# Stepwise mutation of a nanobody against a bacterial GIY-YIG nuclease family protein

Target sequence: MEEIDNLFKSSKFLEGNCSGIYFLFDGNELVYIGKGWNCLLRIAEHTRKDSDKKFTSWNYISINDINEYNRIEKELIKKHNPKYNKTHNNQKDTIQ

Starting nanobody sequence: EVQLVESGGGLVQAGGSLRLSCVASGITISGTAMAWYRQPPGNERDWVATILNKITFYADSVKGRFTVSRDNAKNTLYLQMNSLEPEDTATYYCWDNNRRIWGQGTLVTVSS

Structure prediction before any mutation:
Amino acid sequence: MEEIDNLFKSSKFLEGNCSGIYFLFDGNELVYIGKGWNCLLRIAEHTRKDSDKKFTSWNYISINDINEYNRIEKELIKKHNPKYNKTHNNQKDTIQ
Amino acid sequence: EVQLVESGGGLVQAGGSLRLSCVASGITISGTAMAWYRQPPGNERDWVATILNKITFYADSVKGRFTVSRDNAKNTLYLQMNSLEPEDTATYYCWDNNRRIWGQGTLVTVSS
């Protein structure tokens, strides 16, 4: 958590491309896979107090081609079925 | 000092195989997100494959032909490249995604 906040506060936040896919982990468990043109911003949104996702670490992989990271996100969600993607995948019946 | 050093590139005929290695020193790569990128002549560096813990995934152009793996005891990342095509000709770079460090690259040339 602190690492991503520090990244956003740092003047070293790189102009580098951060479009691609990202991963949220709770300990050793993969709990969410996401994508976007700005993975760091999407991860930071998940760290806010009103987020419904609990995680302890994260990573992201830069992939410039939107068709590639769209395909990979779908593929990895299907293969790994992370718990927070299950709710997103097929249901409106959320606990909150 | 932290370094990633790629090796195993060379000239190979189409249909052939190569295994690239990336030896890390000064850091431990187990548990780190690692990736391979390649830069074809005169083109930009393109993503090829990623390994993050047990998760592996590939660019569509190499899926089914390339396999990324890691040997934690040797602190080494591998890329097994099978069924090579001339379009695979590029300098291949190892990337430590957590530390944002590039290796120096190893050239792969695939002849028809």
């Amino acid at each position: 958590m602190e690492e991503i906040d520090n990244l956003f506060k740092s003047s070293k936040f790189l102009e580098g491309n951060c479009s691609g896919i990202y991963f949220l982990f709770d300990g050793n468990e993969l709990v969410y896979i996401g994508k976007g043109w700005n993975c760091l911003l999407r991860i930071a949104e998940h760290t806010r107090k009103d987020s419904d996702k609990k995680f302890t670490s994260w990573n992201y992989i830069s992939i410039n081609d939107i068709n590639e990271y769209n395909r990979i996100e779908k593929e990895l969600i299907k293969k790994h079925n992370p718990k927070y993607n299950k709710t997103h995948n097929n249901q409106k019946d959320t606990i909150q | 000092e932290v370094q990633l050093v790629e090796s195993g590139g060379g000239l190979v005929q189409a249909g052939g195989s190569l295994r690239l290695s990336c030896v890390a020193s000064g850091i431990t790569i187990s548990g780190t997100a690692m990736a391979w990128y390649r830069q074809p002549p005169g083109n930009e560096r393109d993503w090829v494959a990623t390994i993050l813990n047990k998760i592996t995934f590939y660019a569509d152009s190499v899926k089914g032909r390339f396999t990324v793996s890691r040997d934690n005891a040797k602190n080494t990342l591998y890329l097994q490249m099978n069924s090579l095509e001339p379009e695979d000709t590029a300098t291949y770079y190892c990337w430590d995604n957590n530390r944002r460090i590039w290796g120096q690259g190893t050239l792969v040339t695939v002849s028809s």

The site on the target comprised strand residues, including Phe23, Phe25 and Asn59 to Ser62, and a helical surface bearing hydrophobic Ile72 and Leu76 beside charged Glu68, Arg71 and Glu75. All structures and binding outcomes were computed by prediction rather than measured. Numbering is sequential along each chain, and residues belong to the nanobody unless assigned to the target. Each step was compared with the parent sequence, the best design up to that point.

## Step 1. Ala33Asn

Ala33 in CDR1 grazed target Asn59 and Ile61. When introduced into this binder, Ala33Asn was predicted to impair binding severely. No reliable pose emerged, possibly because the larger, polar side chain crowded the target strand.

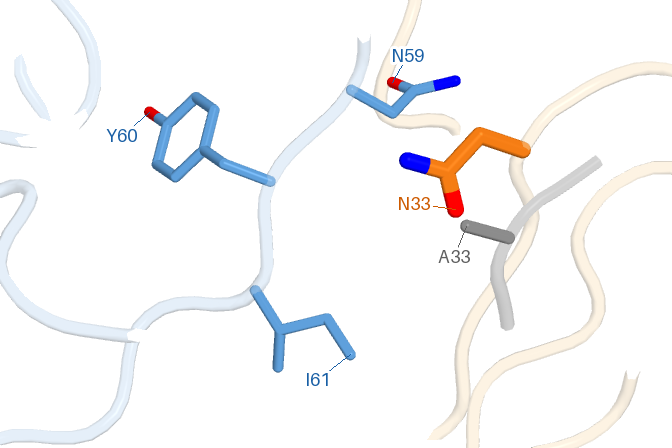
Ala33Asn near target Asn59, Tyr60 and Ile61, with the old side chain gray, the new one orange and target residues blue. Dashes in these pictures mark polar contacts in a single prediction; the description keeps to bonds found in a majority of the models.

## Step 2. Ile55Phe, Thr56Leu, Tyr58Thr

In CDR2, Ile55 rested against target Leu76, Thr56 had no consistent contact, and the Tyr58 backbone hydrogen-bonded to target Arg71. Compared with the parent sequence, these mutations were predicted to reduce affinity. The pose was uncertain, and their individual effects could not be separated.

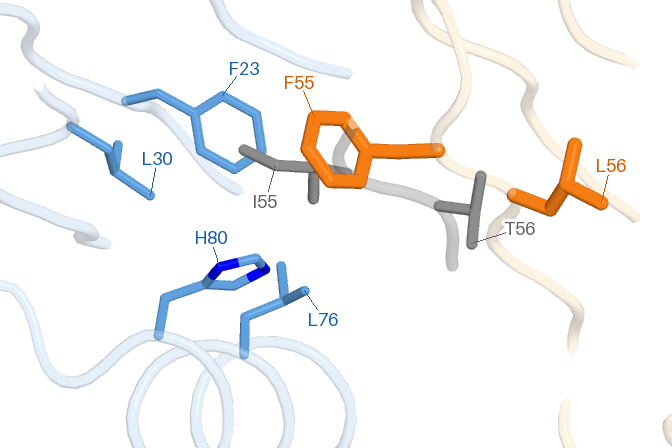
Ile55Phe and Thr56Leu with target Phe23, Leu30, Leu76 and His80.

## Step 3. Thr50Ile, Asn97Leu, Arg100Val

Thr50 in CDR2 contacted target Ile61. In CDR3, Asn97 hydrogen-bonded to target Asn59 and the Tyr60 backbone, and Arg100 to target Tyr60. With these mutations in place, modelled engagement was far worse, without a dependable pose. The aliphatic replacements could not supply side-chain hydrogen bonds, which may have contributed.

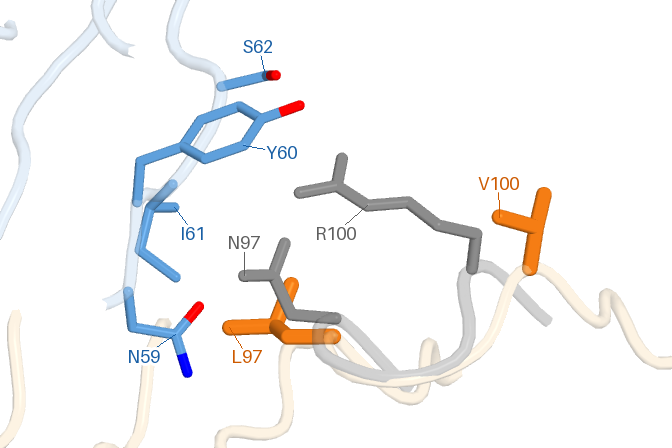
Asn97Leu and Arg100Val, overlaid on the parent pose, with target Asn59 to Ser62.

## Step 4. Ala33Pro, Asn97Lys, Arg100Leu

Ala33, Asn97 and Arg100 all faced the target strand spanning Asn59 to Ile61. With these mutations, the predicted complex seemed much more loosely bound. The binder could not be placed reliably; proline may have distorted its backbone, or lysine may have been a poor substitute for the amide.

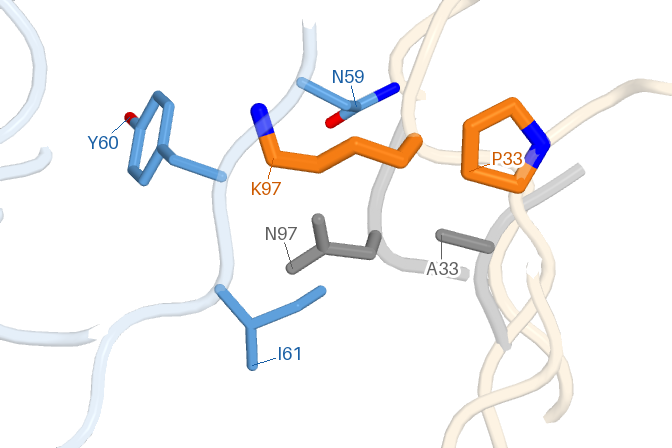
Asn97Lys and Ala33Pro with target Asn59, Tyr60 and Ile61.

## Step 5. Thr28Asp, Phe57Ile, Arg100Gln

Thr28 in CDR1 had no regular partner, Phe57 in CDR2 covered target Ile21, Phe23, Ile61, Ile72 and Leu76, and Arg100 met target Tyr60. Scoring this variant suggested poorer binding. The pose was unresolved. Branched isoleucine may have fitted the hydrophobic patch badly, although its effect was not isolated.

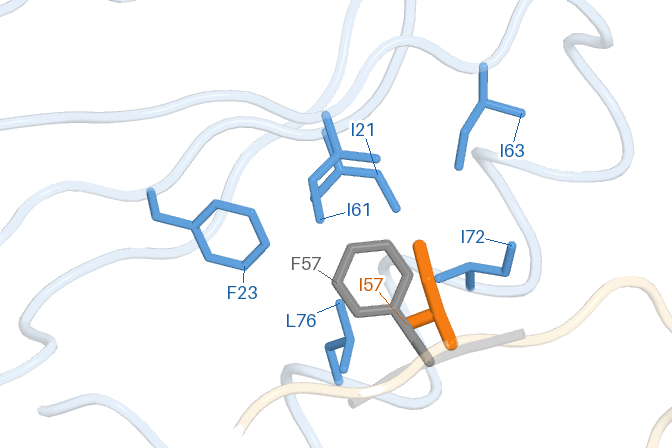
Phe57Ile with target Ile21, Phe23, Ile61, Ile63, Ile72 and Leu76.

## Step 6. Ile55Leu, Asn97Gln, Arg100Gln

Ile55 lay against target Leu76, while Asn97 and Arg100 hydrogen-bonded to the strand around target Tyr60. These mutations were expected to strengthen the complex greatly, and the variant became the parent sequence.

The pose shifted. Gln97 hydrogen-bonded to the backbone of target Tyr60 and Ser62 and packed along Tyr60 to Ser62, whereas Leu55 and Gln100 made little contact. Framework Tyr37 and Trp47 reached target Asn64, while Leu52 and Phe57 left target Phe23. The longer amide at 97 plausibly suited the exposed strand backbone, but the gain belonged to the combination.

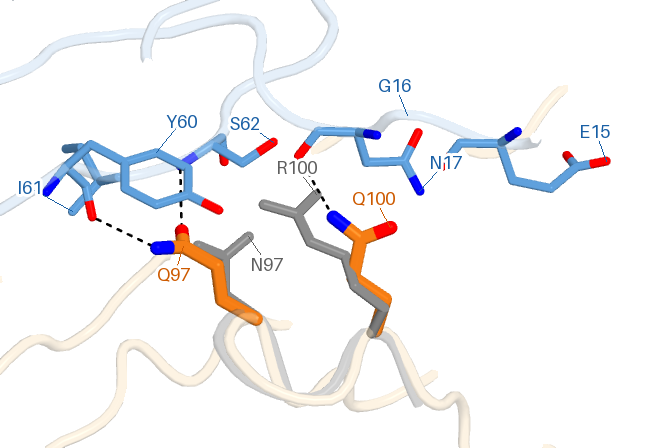
Asn97Gln and Arg100Gln, with the old binder overlaid on the new pose, near target Glu15 to Asn17 and Tyr60 to Ser62.

## Step 7. Phe57Leu

Phe57 now contacted target Ile61, Ile72 and Leu76. Introducing Phe57Leu was predicted to improve binding, and it was carried forward. Leu57 kept target Ile61 and Ile72 but lost Leu76, and Trp95 left target Asn17. These losses did not explain the gain; perhaps leucine fitted the shifted interface more easily.

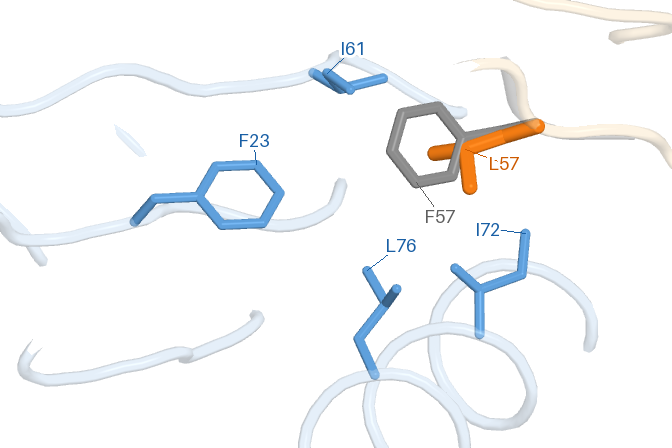
Phe57Leu with target Phe23, Ile61, Ile72 and Leu76.

## Step 8. Gln97Ala

Gln97 bridged the backbone of target Tyr60 and Ser62. Compared with the parent sequence, Gln97Ala was predicted to reduce affinity sharply. No credible pose remained, suggesting that the hydrogen bonds and packing of glutamine anchored CDR3.

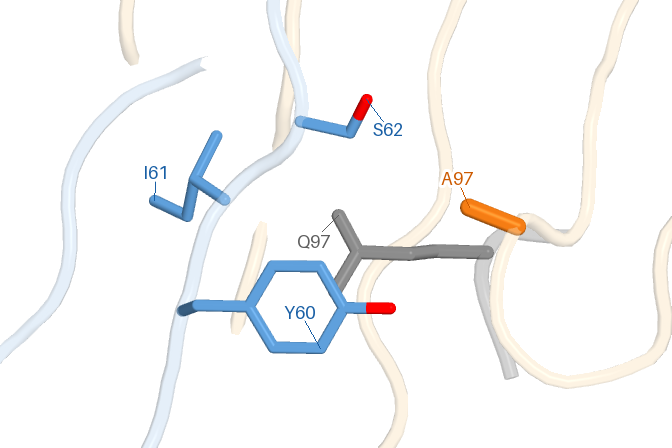
Gln97Ala, overlaid on the parent pose, with target Tyr60, Ile61 and Ser62.

## Step 9. Ala59Thr, Trp95Gln, Gln97Phe

Ala59 in CDR2 brushed target Glu68 and Arg71, Trp95 in CDR3 leaned on target Ser62, and Gln97 bonded to the same strand. With these mutations in place, the target was predicted to be engaged far less well. The pose was uncertain. Loss of the Gln97 amide was a likely contributor, given step 8.

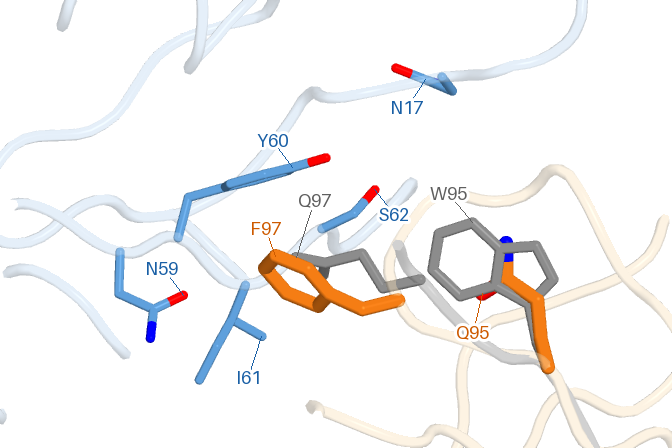
Gln97Phe and Trp95Gln, overlaid on the parent pose, with target Asn17 and Asn59 to Ser62.

## Step 10. Leu52Val

Leu52 in CDR2 packed against target Ile61. With Leu52Val, the modelled complex seemed much looser and lacked a reliable pose. Valine, shorter and branched nearer the backbone, probably could not cover this hydrophobic surface.

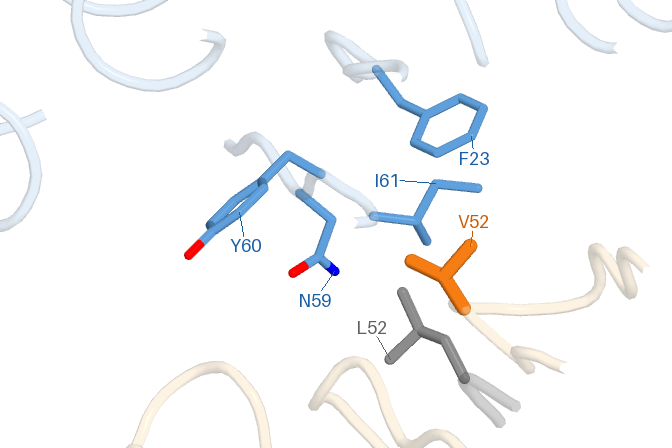
Leu52Val with target Phe23, Asn59, Tyr60 and Ile61.

## Step 11. Leu55Pro, Leu57Phe, Tyr58Leu

Leu55 skimmed target Phe23 and Ile61, Leu57 contacted target Ile61 and Ile72, and the Tyr58 backbone bonded to target Arg71. Scoring these mutations suggested poorer binding. Pro55 had no stable contact, Phe57 regained target Leu76, and Leu58 kept the backbone bond. Reversing step 7 may have accounted for part of the decline.

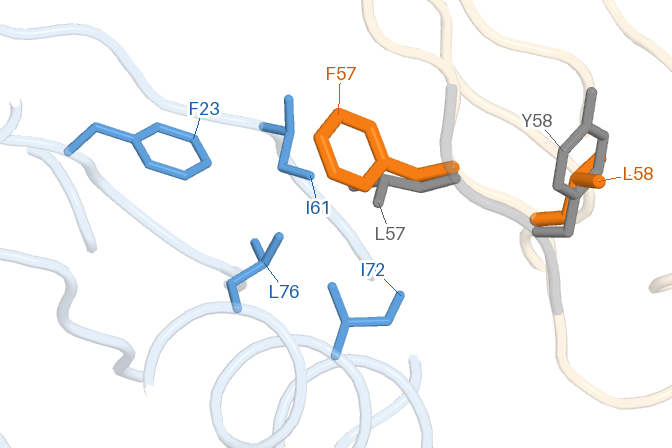
Leu57Phe and Tyr58Leu with target Phe23, Ile61, Ile72 and Leu76.

## Step 12. Leu57Val, Tyr58Met, Gln97Asn

Leu57 met target Ile61 and Ile72, Tyr58 met target Arg71, and Gln97 lay along target Tyr60 to Ser62. These mutations were expected to weaken the complex considerably. Met58 and Asn97 preserved the hydrogen bonds to the target, but Val57 and Asn97 both lost target Ile61. The shorter side chains may have left it underpacked.

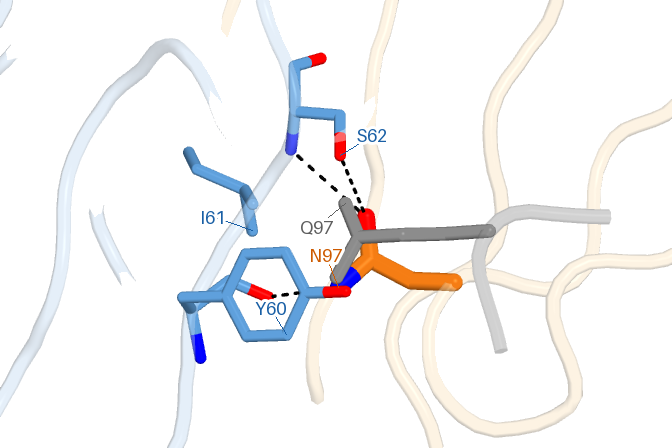
Gln97Asn with target Tyr60, Ile61 and Ser62.

## Step 13. Tyr58Gln

Tyr58 bonded to target Arg71 through its backbone. When introduced alone, Tyr58Gln had essentially no effect on predicted binding and was not retained. The bond persisted, consistent with an interaction that did not require the aromatic ring.

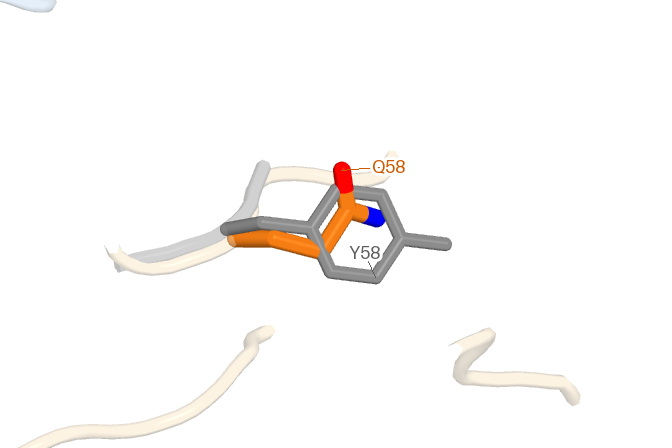
Tyr58Gln, with no target residue close enough to be drawn.

## Step 14. Leu52Val, Leu57Gln, Tyr58Trp

Leu52 and Leu57 shared target Ile61, and Tyr58 bonded to target Arg71. Compared with the parent sequence, these mutations were predicted to reduce affinity greatly. No trustworthy pose was found. Leu52Val alone had done similar damage, and polar Gln57 probably suited the hydrophobic patch poorly.

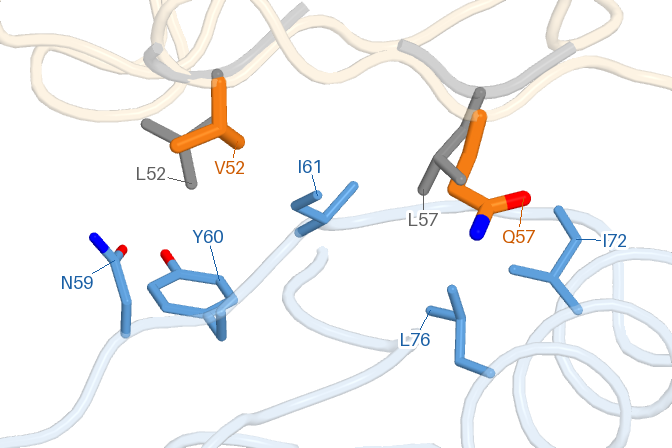
Leu52Val and Leu57Gln, overlaid on the parent pose, with target Asn59 to Ile61, Ile72 and Leu76.

## Step 15. Thr28Ser

Thr28 made no lasting contact with the target. With Thr28Ser in place, modelled engagement was about as good as before, and the parent sequence was kept. Ser28 also stayed clear of the interface, which probably explained the neutral result.

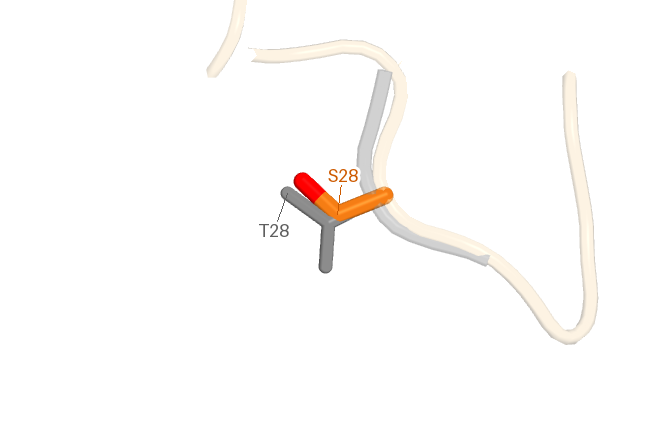
Thr28Ser, with no target residue near enough to be shown.

## Step 16. Gln97Asn

Gln97 both hydrogen-bonded to and packed along the target strand from Tyr60 to Ser62. With Gln97Asn, the predicted complex seemed more loosely bound. Asn97 kept the bonds to the target backbone and added others, but Asn97 and Leu57 lost target Ile61, and Trp95 lost target Ser62. The extra methylene of glutamine apparently allowed bonding without sacrificing packing.

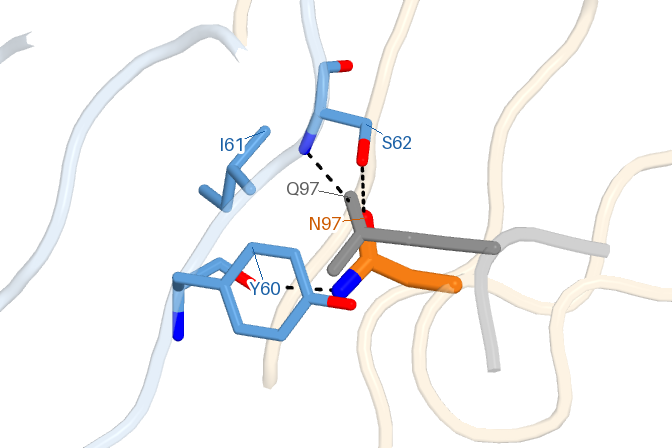
Gln97Asn beside target Tyr60, Ile61 and Ser62.

## Step 17. Thr28Ser, Thr50Gly, Asn53Arg

Thr50 contacted target Ile61, whereas Thr28 and the CDR2 residue Asn53 had no consistent partners. Scoring these mutations suggested better binding, and all were retained.

Arg53 lay against target Phe25 and hydrogen-bonded to target Ser57, while Ser28 and Gly50 made no steady contact. Leu52 gained target Phe23 and Asn59, Leu55 reached target His80, and framework contacts with target Asn64 disappeared. Since Thr28Ser alone was neutral, the gain probably arose from the reach of arginine, the room left by glycine, or both.

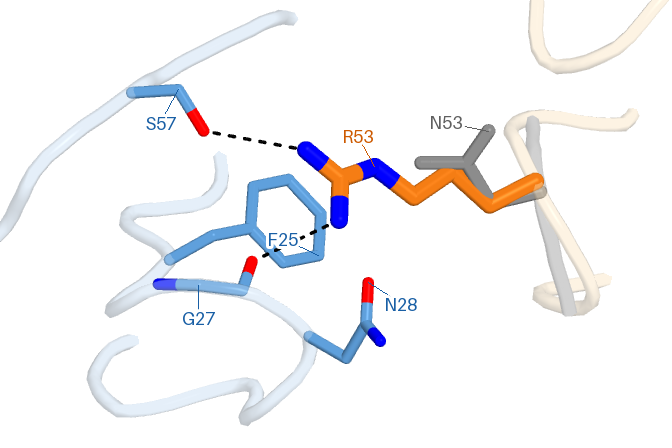
Asn53Arg, with the old binder overlaid on the new pose, near target Phe25, Gly27, Asn28 and Ser57.

## Final design and target preferences

The best design came from step 17 and had a confidently modelled interface, with predicted binding far better than at the start. Relative to the starting nanobody, it carried Thr28Ser, Thr50Gly, Asn53Arg, Ile55Leu, Phe57Leu, Asn97Gln and Arg100Gln.

Final sequence: EVQLVESGGGLVQAGGSLRLSCVASGISISGTAMAWYRQPPGNERDWVAGILRKLTLYADSVKGRFTVSRDNAKNTLYLQMNSLEPEDTATYYCWDQNRQIWGQGTLVTVSS

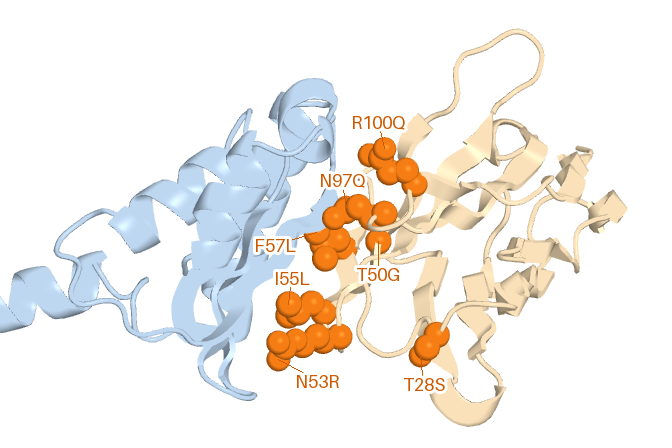
The final complex, with the target pale blue, the binder pale orange and side chains differing from the start as orange spheres.

The predictions favored glutamine at 97, bonding to the backbone of target Tyr60 and Ser62, and leucines at 52 and 57, covering the hydrophobic surface around target Phe23, Ile61, Ile72 and Leu76. Leu55, and Arg53 paired with Gly50, extended the interface toward target His80 and Phe25, although these were favored only within combinations. Framework Trp47 packed against target Ile63 and Ile72, and Asp60 and Lys63 formed salt bridges with target Arg71 and Glu75, respectively; these positions were never varied. Position 58 acted through its backbone and tolerated glutamine.

The predictions disfavored shortening the side chain at 52 or 97, restoring phenylalanine at 57, and placing asparagine at 33. Additional hydrogen bonds did not appear to compensate for lost packing around target Ile61.